User: The target is a nucleotidyltransferase domain-containing protein from Candidatus Woesearchaeota archaeon.

Target sequence: MEGAIANANTEKNRVLQKLPGFVRKVVEDIKKNEKVVAIILFGSWTKGRVTPLSDIDLAVIIKEPDPKTEAEIGSMCSRMIDISLFHKLPVYIQHSILKDGIVLYLKKEDEDFYKEVVLKVIRNYLEMEWIYRKRLKEVFG

Starting nanobody, numbered sequentially rather than by an antibody scheme: EVQLVESGGGLVQAGESLRLSCAASGSLSNIEYMGWYRQPPGKQREGVAAILADGSLQYAESVKGRFAISKANAKNTVYLQMNSLRPEDTAVYYCKVQASLDSYWGQGTQVTVSS

This is the structural model for those sequences.
Amino acid sequence: MEGAIANANTEKNRVLQKLPGFVRKVVEDIKKNEKVVAIILFGSWTKGRVTPLSDIDLAVIIKEPDPKTEAEIGSMCSRMIDISLFHKLPVYIQHSILKDGIVLYLKKEDEDFYKEVVLKVIRNYLEMEWIYRKRLKEVFG
Amino acid sequence: EVQLVESGGGLVQAGESLRLSCAASGSLSNIEYMGWYRQPPGKQREGVAAILADGSLQYAESVKGRFAISKANAKNTVYLQMNSLRPEDTAVYYCKVQASLDSYWGQGTQVTVSS
Repeated sequence: MEGAIANANTEKNRVLQKLPGFVRKVVEDIKKNEKVVAIILFGSWTKGRVTPLSDIDLAVIIKEPDPKTEAEIGSMCSRMIDISLFHKLPVYIQHSILKDGIVLYLKKEDEDFYKEVVLKVIRNYLEMEWIYRKRLKEVFG
Repeated sequence: EVQLVESGGGLVQAGESLRLSCAASGSLSNIEYMGWYRQPPGKQREGVAAILADGSLQYAESVKGRFAISKANAKNTVYLQMNSLRPEDTAVYYCKVQASLDSYWGQGTQVTVSS
């Protein structure tokens, strides 16, 4: 159990060292919004296949979303940075982000909220998994 | 507030047909899928049929060829046509809508198939 936590921190540090400085600035700007619970890096950067032209995908988990907050956070994207509002993504993508993504920021006082989101996504994913397994089985089977 | 109301359940003989309806009220956005689940007596709830956002259809193997899911155009109403019913199809049938993080479930409608 402890080894898994230590390994996650080591991988986070390795990825953070490779991130361009402008990405770190964007992460710090997003954190300023009081409703932001977490910022998660996903996509090509989490798989170690990074090029100078690779887009950076950030998923932002917010508490009590409203249109103003959503617009503010969504406007922080750039040519190289895609920002996704986590609660608006399909369940399959949410699950992939939580499973394979790297948490760049988690607000300490919102850890319980974050855990509730994780459990909800897992439940939602398990309830729909039969849909995608059947599709794969039909193609290969 | 989003509400799902099922109708069309009942008691039928094996080999007969039933059509279930599910009317969704309220404002729904970011619908990922709509579908039907069922809970047989003493068993866990299982998926039956679904319509995904891209319009594709998925069925549990046990109902494929016998059940047909459809959606009314311009309505948030989903139907399940159940043909060639068998006693093992006996269950409470639930309508479900998945909209991003939010799952909405109906109260369920009983379907009983007697031999």

Expert: All structures and binding outcomes here are computed, not measured.

User: The first trial makes Tyr59Leu, Ser100Glu and Leu101Ile in the binder. In CDR2, Tyr59 grazes target Trp130 and Lys134. In CDR3, Ser100 hydrogen-bonds to the target's His87 backbone, while Leu101 rests against target His87 and Lys120. Would ordering this give me a better binder?

Expert: No, an equivalent one is predicted, so the starting design remains the parent. Glu100 forms a salt bridge with target Lys88, and Ile101 adds target Phe86 and Val121, but the extra contacts bring no net gain.

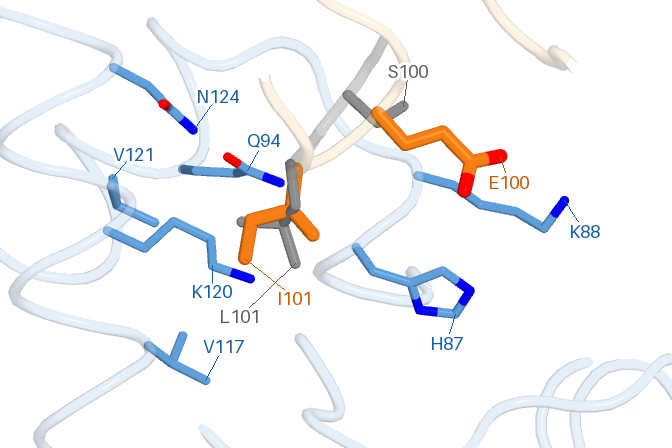
Leu101Ile and Ser100Glu near target His87, Lys88 and Lys120, with old side chains gray, new ones orange and target residues blue. In every panel, a dashed line is a polar contact in that particular model; a bond that most other predictions lack is treated as absent in the text.

User: In CDR2, Gln58 lies against target Ile131. Is the Gln58Glu variant a stronger binder?

Expert: Yes, it is predicted to be stronger, and it becomes the parent. Glu58 touches target Trp130 and Ile131 and forms a salt bridge with Arg135. A negative charge probably suits this basic stretch of helix.

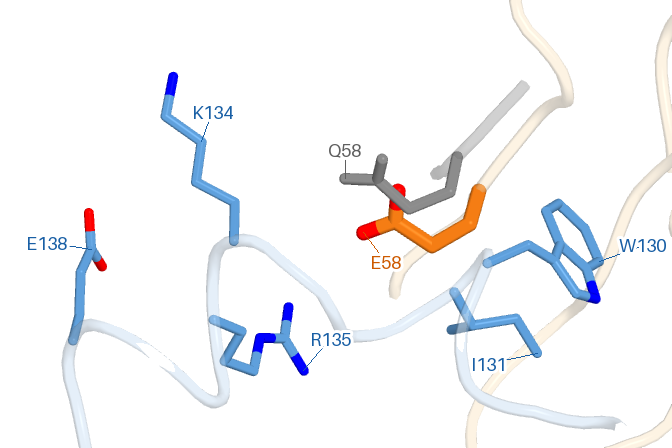
Gln58Glu near target Trp130, Ile131 and Arg135.

User: Glu32 in CDR1 contacts target Pro90 and Val91, hydrogen-bonding to the latter's backbone, while Tyr59 brushes target Trp130. Are Glu32Phe and Tyr59Ile likely to hurt the interaction?

Expert: Yes, predicted binding falls sharply. Phe32 meets target Pro90 and Met128, and the Ile59 backbone bonds to target Lys134. Phenylalanine cannot replace the glutamate's hydrogen bond, a plausible cost, though neither mutation is isolated.

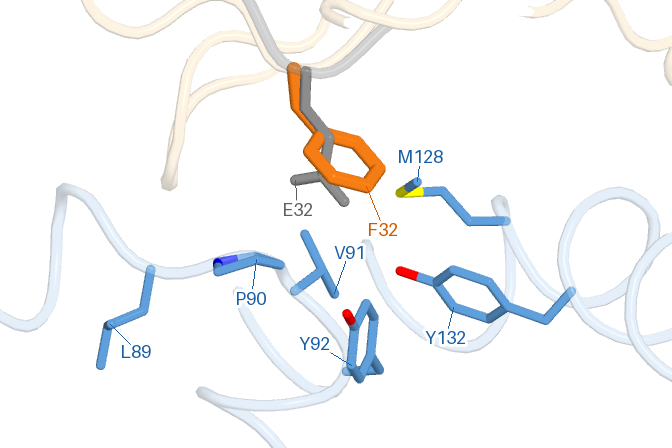
Glu32Phe near target Pro90, Val91 and Met128.

User: In CDR2, Leu52 contacts target Ile131 and Arg135, and Leu57 has no lasting contact. Ser100 skims target His87. Sort Leu52Tyr with Leu57Ala and Ser100Gly: stronger, weaker or no change.

Expert: A stronger binder in the prediction, so all three carry forward. Tyr52 lies against target Met128, Ala57 stays clear, and Gly100 grazes target His87 and Gln94. Binder Glu58 gains a salt bridge to target Lys134, and binder Trp105 reaches target Glu127, while some other contacts go. No single mutation can take the credit.

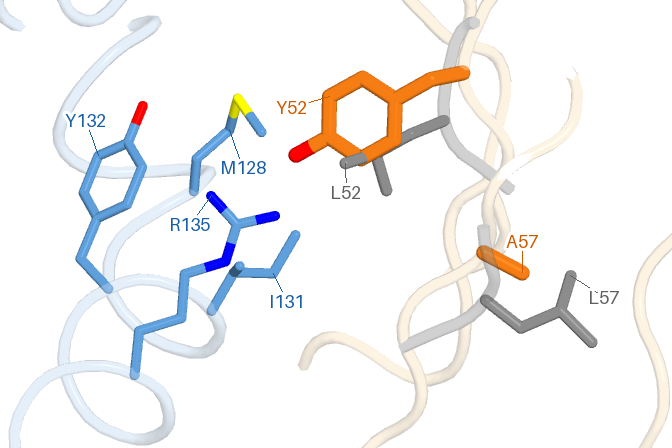
Leu52Tyr and Leu57Ala with target Met128, Ile131 and Arg135.

User: Asn30 in CDR1 touches target Lys88, Glu32 holds target Pro90 and Val91, and Gly100 makes only faint contact. Would ordering Asn30Tyr with Glu32Ile and Gly100Ser give me a better binder?

Expert: No, a far worse one is expected, with no reliable placement on the target. Losing the Glu32 hydrogen bond may contribute, but there are no trustworthy contacts to inspect.

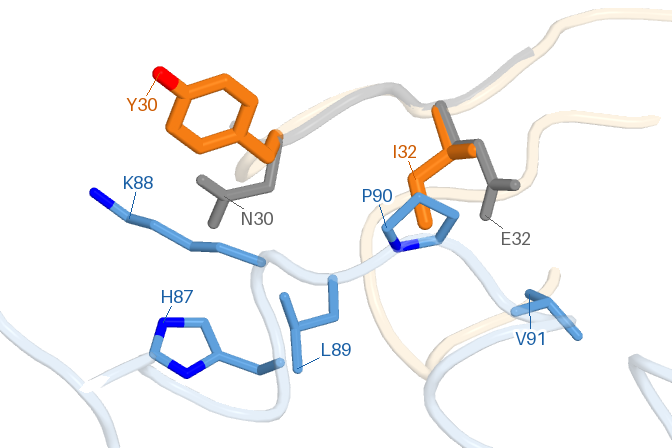
Asn30Tyr and Glu32Ile overlaid on the parent's pose, near target Lys88, Pro90 and Val91.

User: Asp102 in CDR3 forms a salt bridge with target Lys120. Is the Asp102Phe variant stronger?

Expert: No, it is modelled as far weaker. The nanobody docks differently, with Phe102 against target Glu70, Gly74, Ile83 and Leu85. In this parent, trading the salt bridge for an aromatic ring may unsettle the original arrangement.

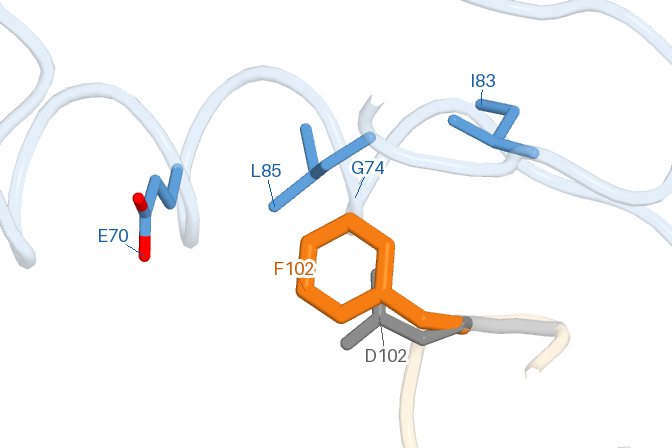
Asp102Phe near target Glu70, Gly74, Ile83 and Leu85, with the parent overlaid on the variant's pose.

User: Leu101 sits against target Phe86, His87 and Val117, and its backbone bonds to target Asn124. Is Leu101Phe likely to hurt?

Expert: Yes, it is predicted to weaken binding. Phe101 keeps those contacts and adds target Lys120, so contacts alone don't explain the loss. The rigid ring may fit less comfortably than leucine.

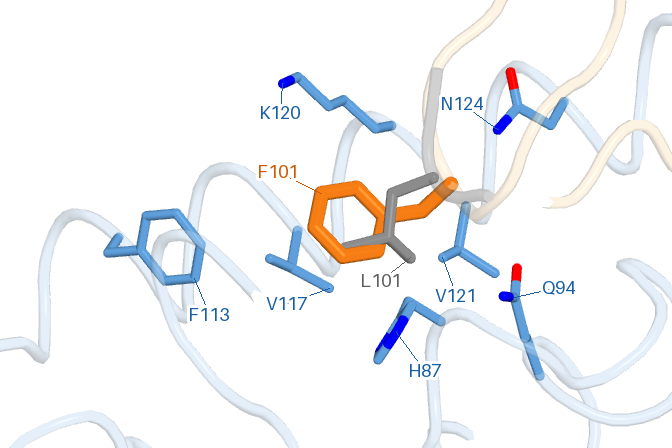
Leu101Phe near target His87, Val117 and Lys120.

User: Asn30 touches target Lys88, Tyr52 leans on target Met128, and Gly100 brushes target His87 and Gln94. Sort Asn30Ile with Tyr52Asn and Gly100Asp: stronger, weaker or no change.

Expert: Much weaker, by prediction. Asp100 contacts target His87, but Ile30 and Asn52 have no steady partners, and binder Glu58 loses its bridge to target Lys134. These losses probably add up.

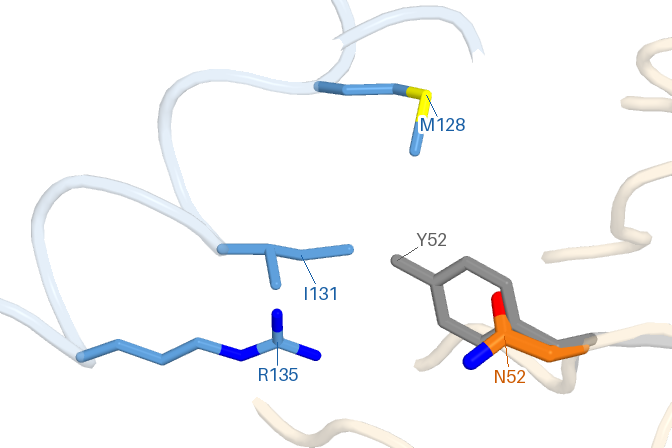
Tyr52Asn with target Met128, Ile131 and Arg135.

User: Glu32 bonds to target Val91, while Tyr33 in CDR1 and Tyr52 both touch target Met128. Would ordering Glu32Met with Tyr33Ile and Tyr52Met improve on the parent?

Expert: No, the computed result is far worse. Met32 contacts target Lys88, Leu89 and Pro90, Ile33 meets target Met128 and Tyr132, and Met52 touches target Ile131. This packing apparently cannot make up for losses that include the Glu32 hydrogen bond and the Glu58 bridge to target Lys134.

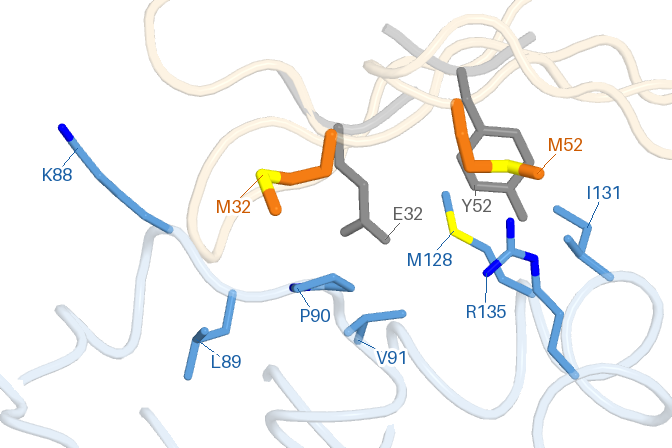
Glu32Met and Tyr52Met near target Pro90, Val91, Met128 and Ile131.

User: Tyr33 rests on target Met128. Is the Tyr33Lys variant a stronger binder?

Expert: No, it is predicted to be far weaker, with no dependable pose. A charged lysine is probably a poor substitute for an aromatic ring against nonpolar methionine.

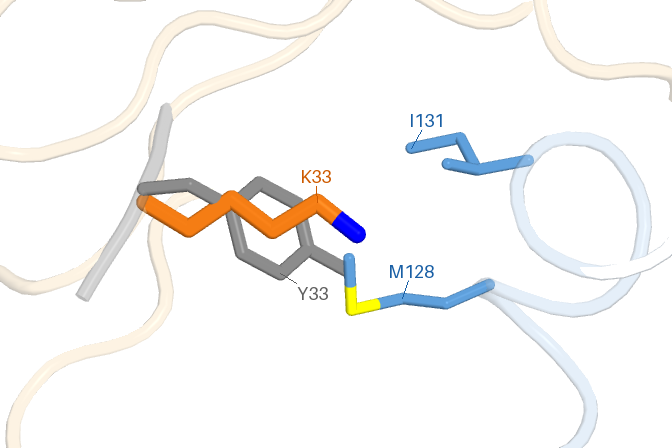
Tyr33Lys overlaid on the parent's pose, near target Met128 and Ile131.

User: Gly100 skims target His87 and Gln94, and Leu101 contacts target Phe86, His87 and Val117. Are Gly100His and Leu101Arg likely to hurt?

Expert: Yes, severely, according to the prediction, which finds no convincing pose. Added bulk at 100 or charge against a largely nonpolar patch could be responsible.

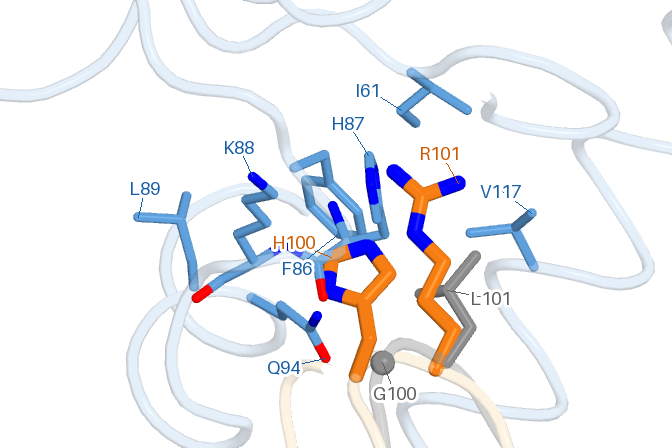
Leu101Arg and Gly100His overlaid on the parent's pose, near target Phe86, His87 and Val117.

User: Ser103 in CDR3 lightly touches target Asn124 and Glu127. Sort Ser103Gly: stronger, weaker or no change.

Expert: No change is predicted, so the parent stays. Gly103 still grazes target Asn124, and the serine hydroxyl seems to contribute little in this parent.

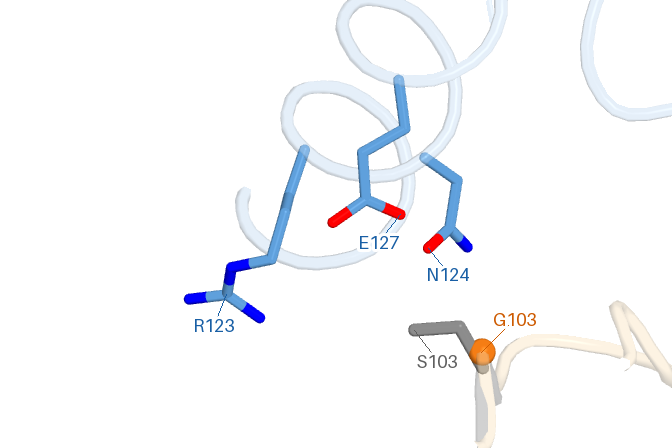
Ser103Gly near target Arg123, Asn124 and Glu127.

User: With Gly100 hardly engaged and Leu101 against target Phe86, His87 and Val117, would ordering Gly100His with Leu101Tyr give me a better binder?

Expert: No, a much worse one is expected. His100 bonds to the target's His87 backbone and Tyr101 adds target Gln94, Lys120 and Val121, while binder Asn30 loses target Lys88. Crowding may outweigh the new contacts, in keeping with Leu101Phe.

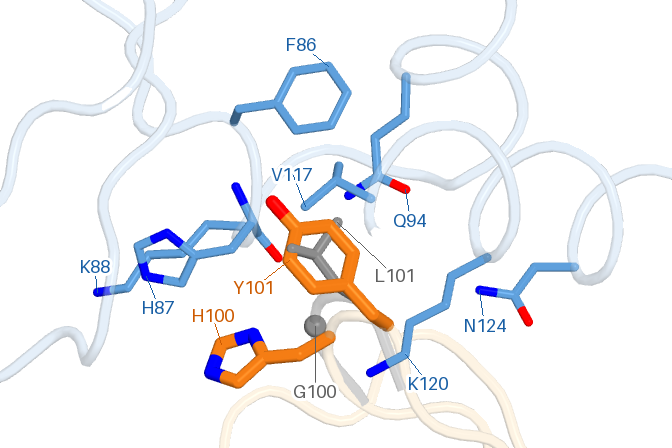
Leu101Tyr and Gly100His near target His87, Gln94 and Val117.

User: Tyr52 touches target Met128, and Asp102 pairs with target Lys120. Is the variant with Tyr52Leu and Asp102Phe stronger?

Expert: Yes, it is modelled as stronger and becomes the parent. Leu52 returns to target Ile131 and Arg135, Phe102 lies against target His87, and binder Glu32 gains a hydrogen bond to target Tyr132, although the Glu58 bridge to target Lys134 goes. Asp102Phe alone fares far worse, so its effect appears to depend on residue 52.

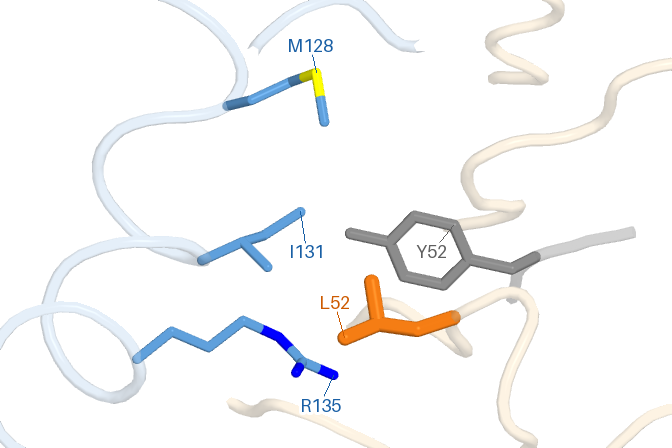
Tyr52Leu near target Met128, Ile131 and Arg135.

User: Ser56 in CDR2 hydrogen-bonds to target Arg135, Gly100 skims the surface around target His87, and Leu101 nestles among target His87, Gln94, Val117 and Lys120. Are Ser56Ala, Gly100Arg and Leu101Lys likely to hurt?

Expert: Yes, predicted binding drops steeply, and no reliable pose emerges. Alanine removes a hydroxyl, and the new positive charges may repel target Lys88 and Lys120, but the effects cannot be separated.

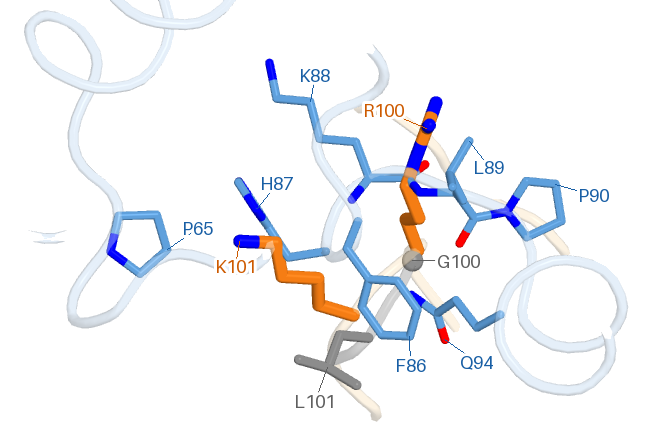
Leu101Lys and Gly100Arg overlaid on the parent's pose, near target His87, Lys88 and Gln94.

User: Tyr59 only brushes target Trp130. Sort Tyr59Arg: stronger, weaker or no change.

Expert: No change in predicted binding, so the parent stays. Arg59 is just as peripheral, which probably explains the tolerance, though binder Leu52 loses contact with target Arg135.

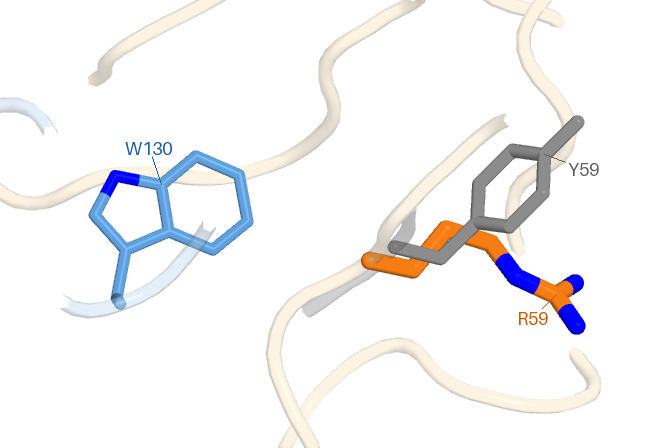
Tyr59Arg near target Trp130.

User: Leu28 in CDR1 has no stable contact, Asn30 touches target Lys88, and Phe102 rests on target His87. Would ordering Leu28Ile with Asn30Tyr and Phe102Asp give me a better binder?

Expert: No, a worse one is predicted. Tyr30 gains a hydrogen bond to target Lys88, but Ile28 and Asp102 have no steady partners, and binder Glu58 leaves target Ile131. Losing the Phe102 ring may matter, though this trial does not isolate it.

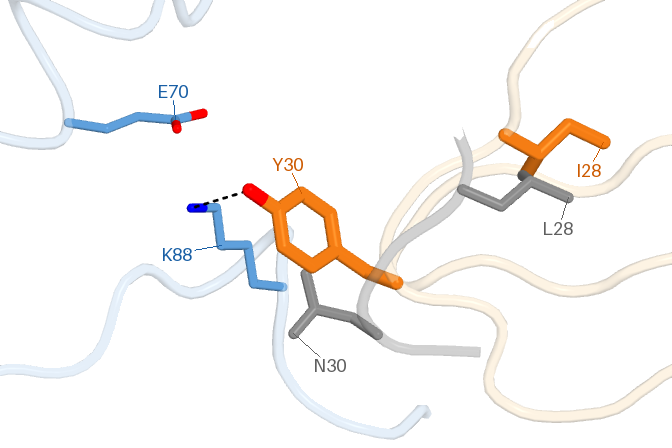
Asn30Tyr and Leu28Ile with target Glu70 and Lys88.

User: Which design is best overall?

Expert: The current parent, carrying Leu57Ala, Gln58Glu, Ser100Gly and Asp102Phe, which is predicted to bind far better than the start.

Its sequence: EVQLVESGGGLVQAGESLRLSCAASGSLSNIEYMGWYRQPPGKQREGVAAILADGSAEYAESVKGRFAISKANAKNTVYLQMNSLRPEDTAVYYCKVQAGLFSYWGQGTQVTVSS

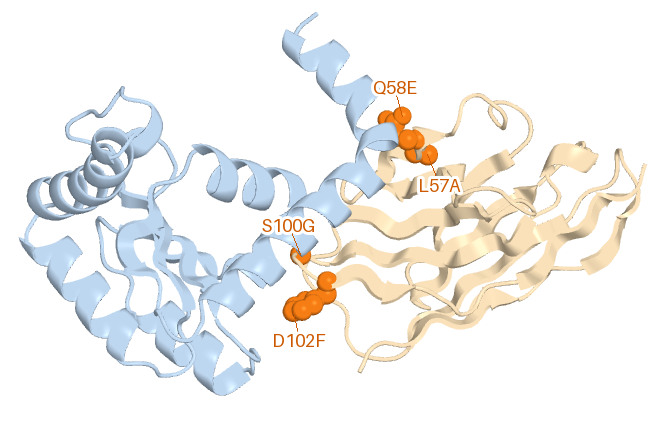
The final complex, with the target pale blue, the binder pale orange and side chains that differ from the start as orange spheres.

User: What does this target want from a binder?

Expert: The predictions favor nonpolar packing on target Met128, Trp130 and Ile131, supplied by binder Tyr33, Tyr37, Ala50 and Leu52. Around that patch, binder Asp54 and Ser56 engage target Arg135, and binder Lys96 pairs with target Glu127, though none of these three is tested alone. Glutamate is favored at binder position 58, even though its salt bridges do not persist in the final model. Binder Glu32 supplies hydrogen bonds to target Val91 and Tyr132.

In CDR3, the predictions favor a small residue at 100 and an aliphatic one at 101, whose backbone bonds to target His87 and Asn124. Phe102 is favored alongside Leu52, but not Tyr52.

They argue against lysine at binder position 33 and aromatic bulk at 101. Combinations with a nonpolar residue at 32 or a positive charge at 101 also fare badly. Larger side chains can add contacts here and still lower predicted binding.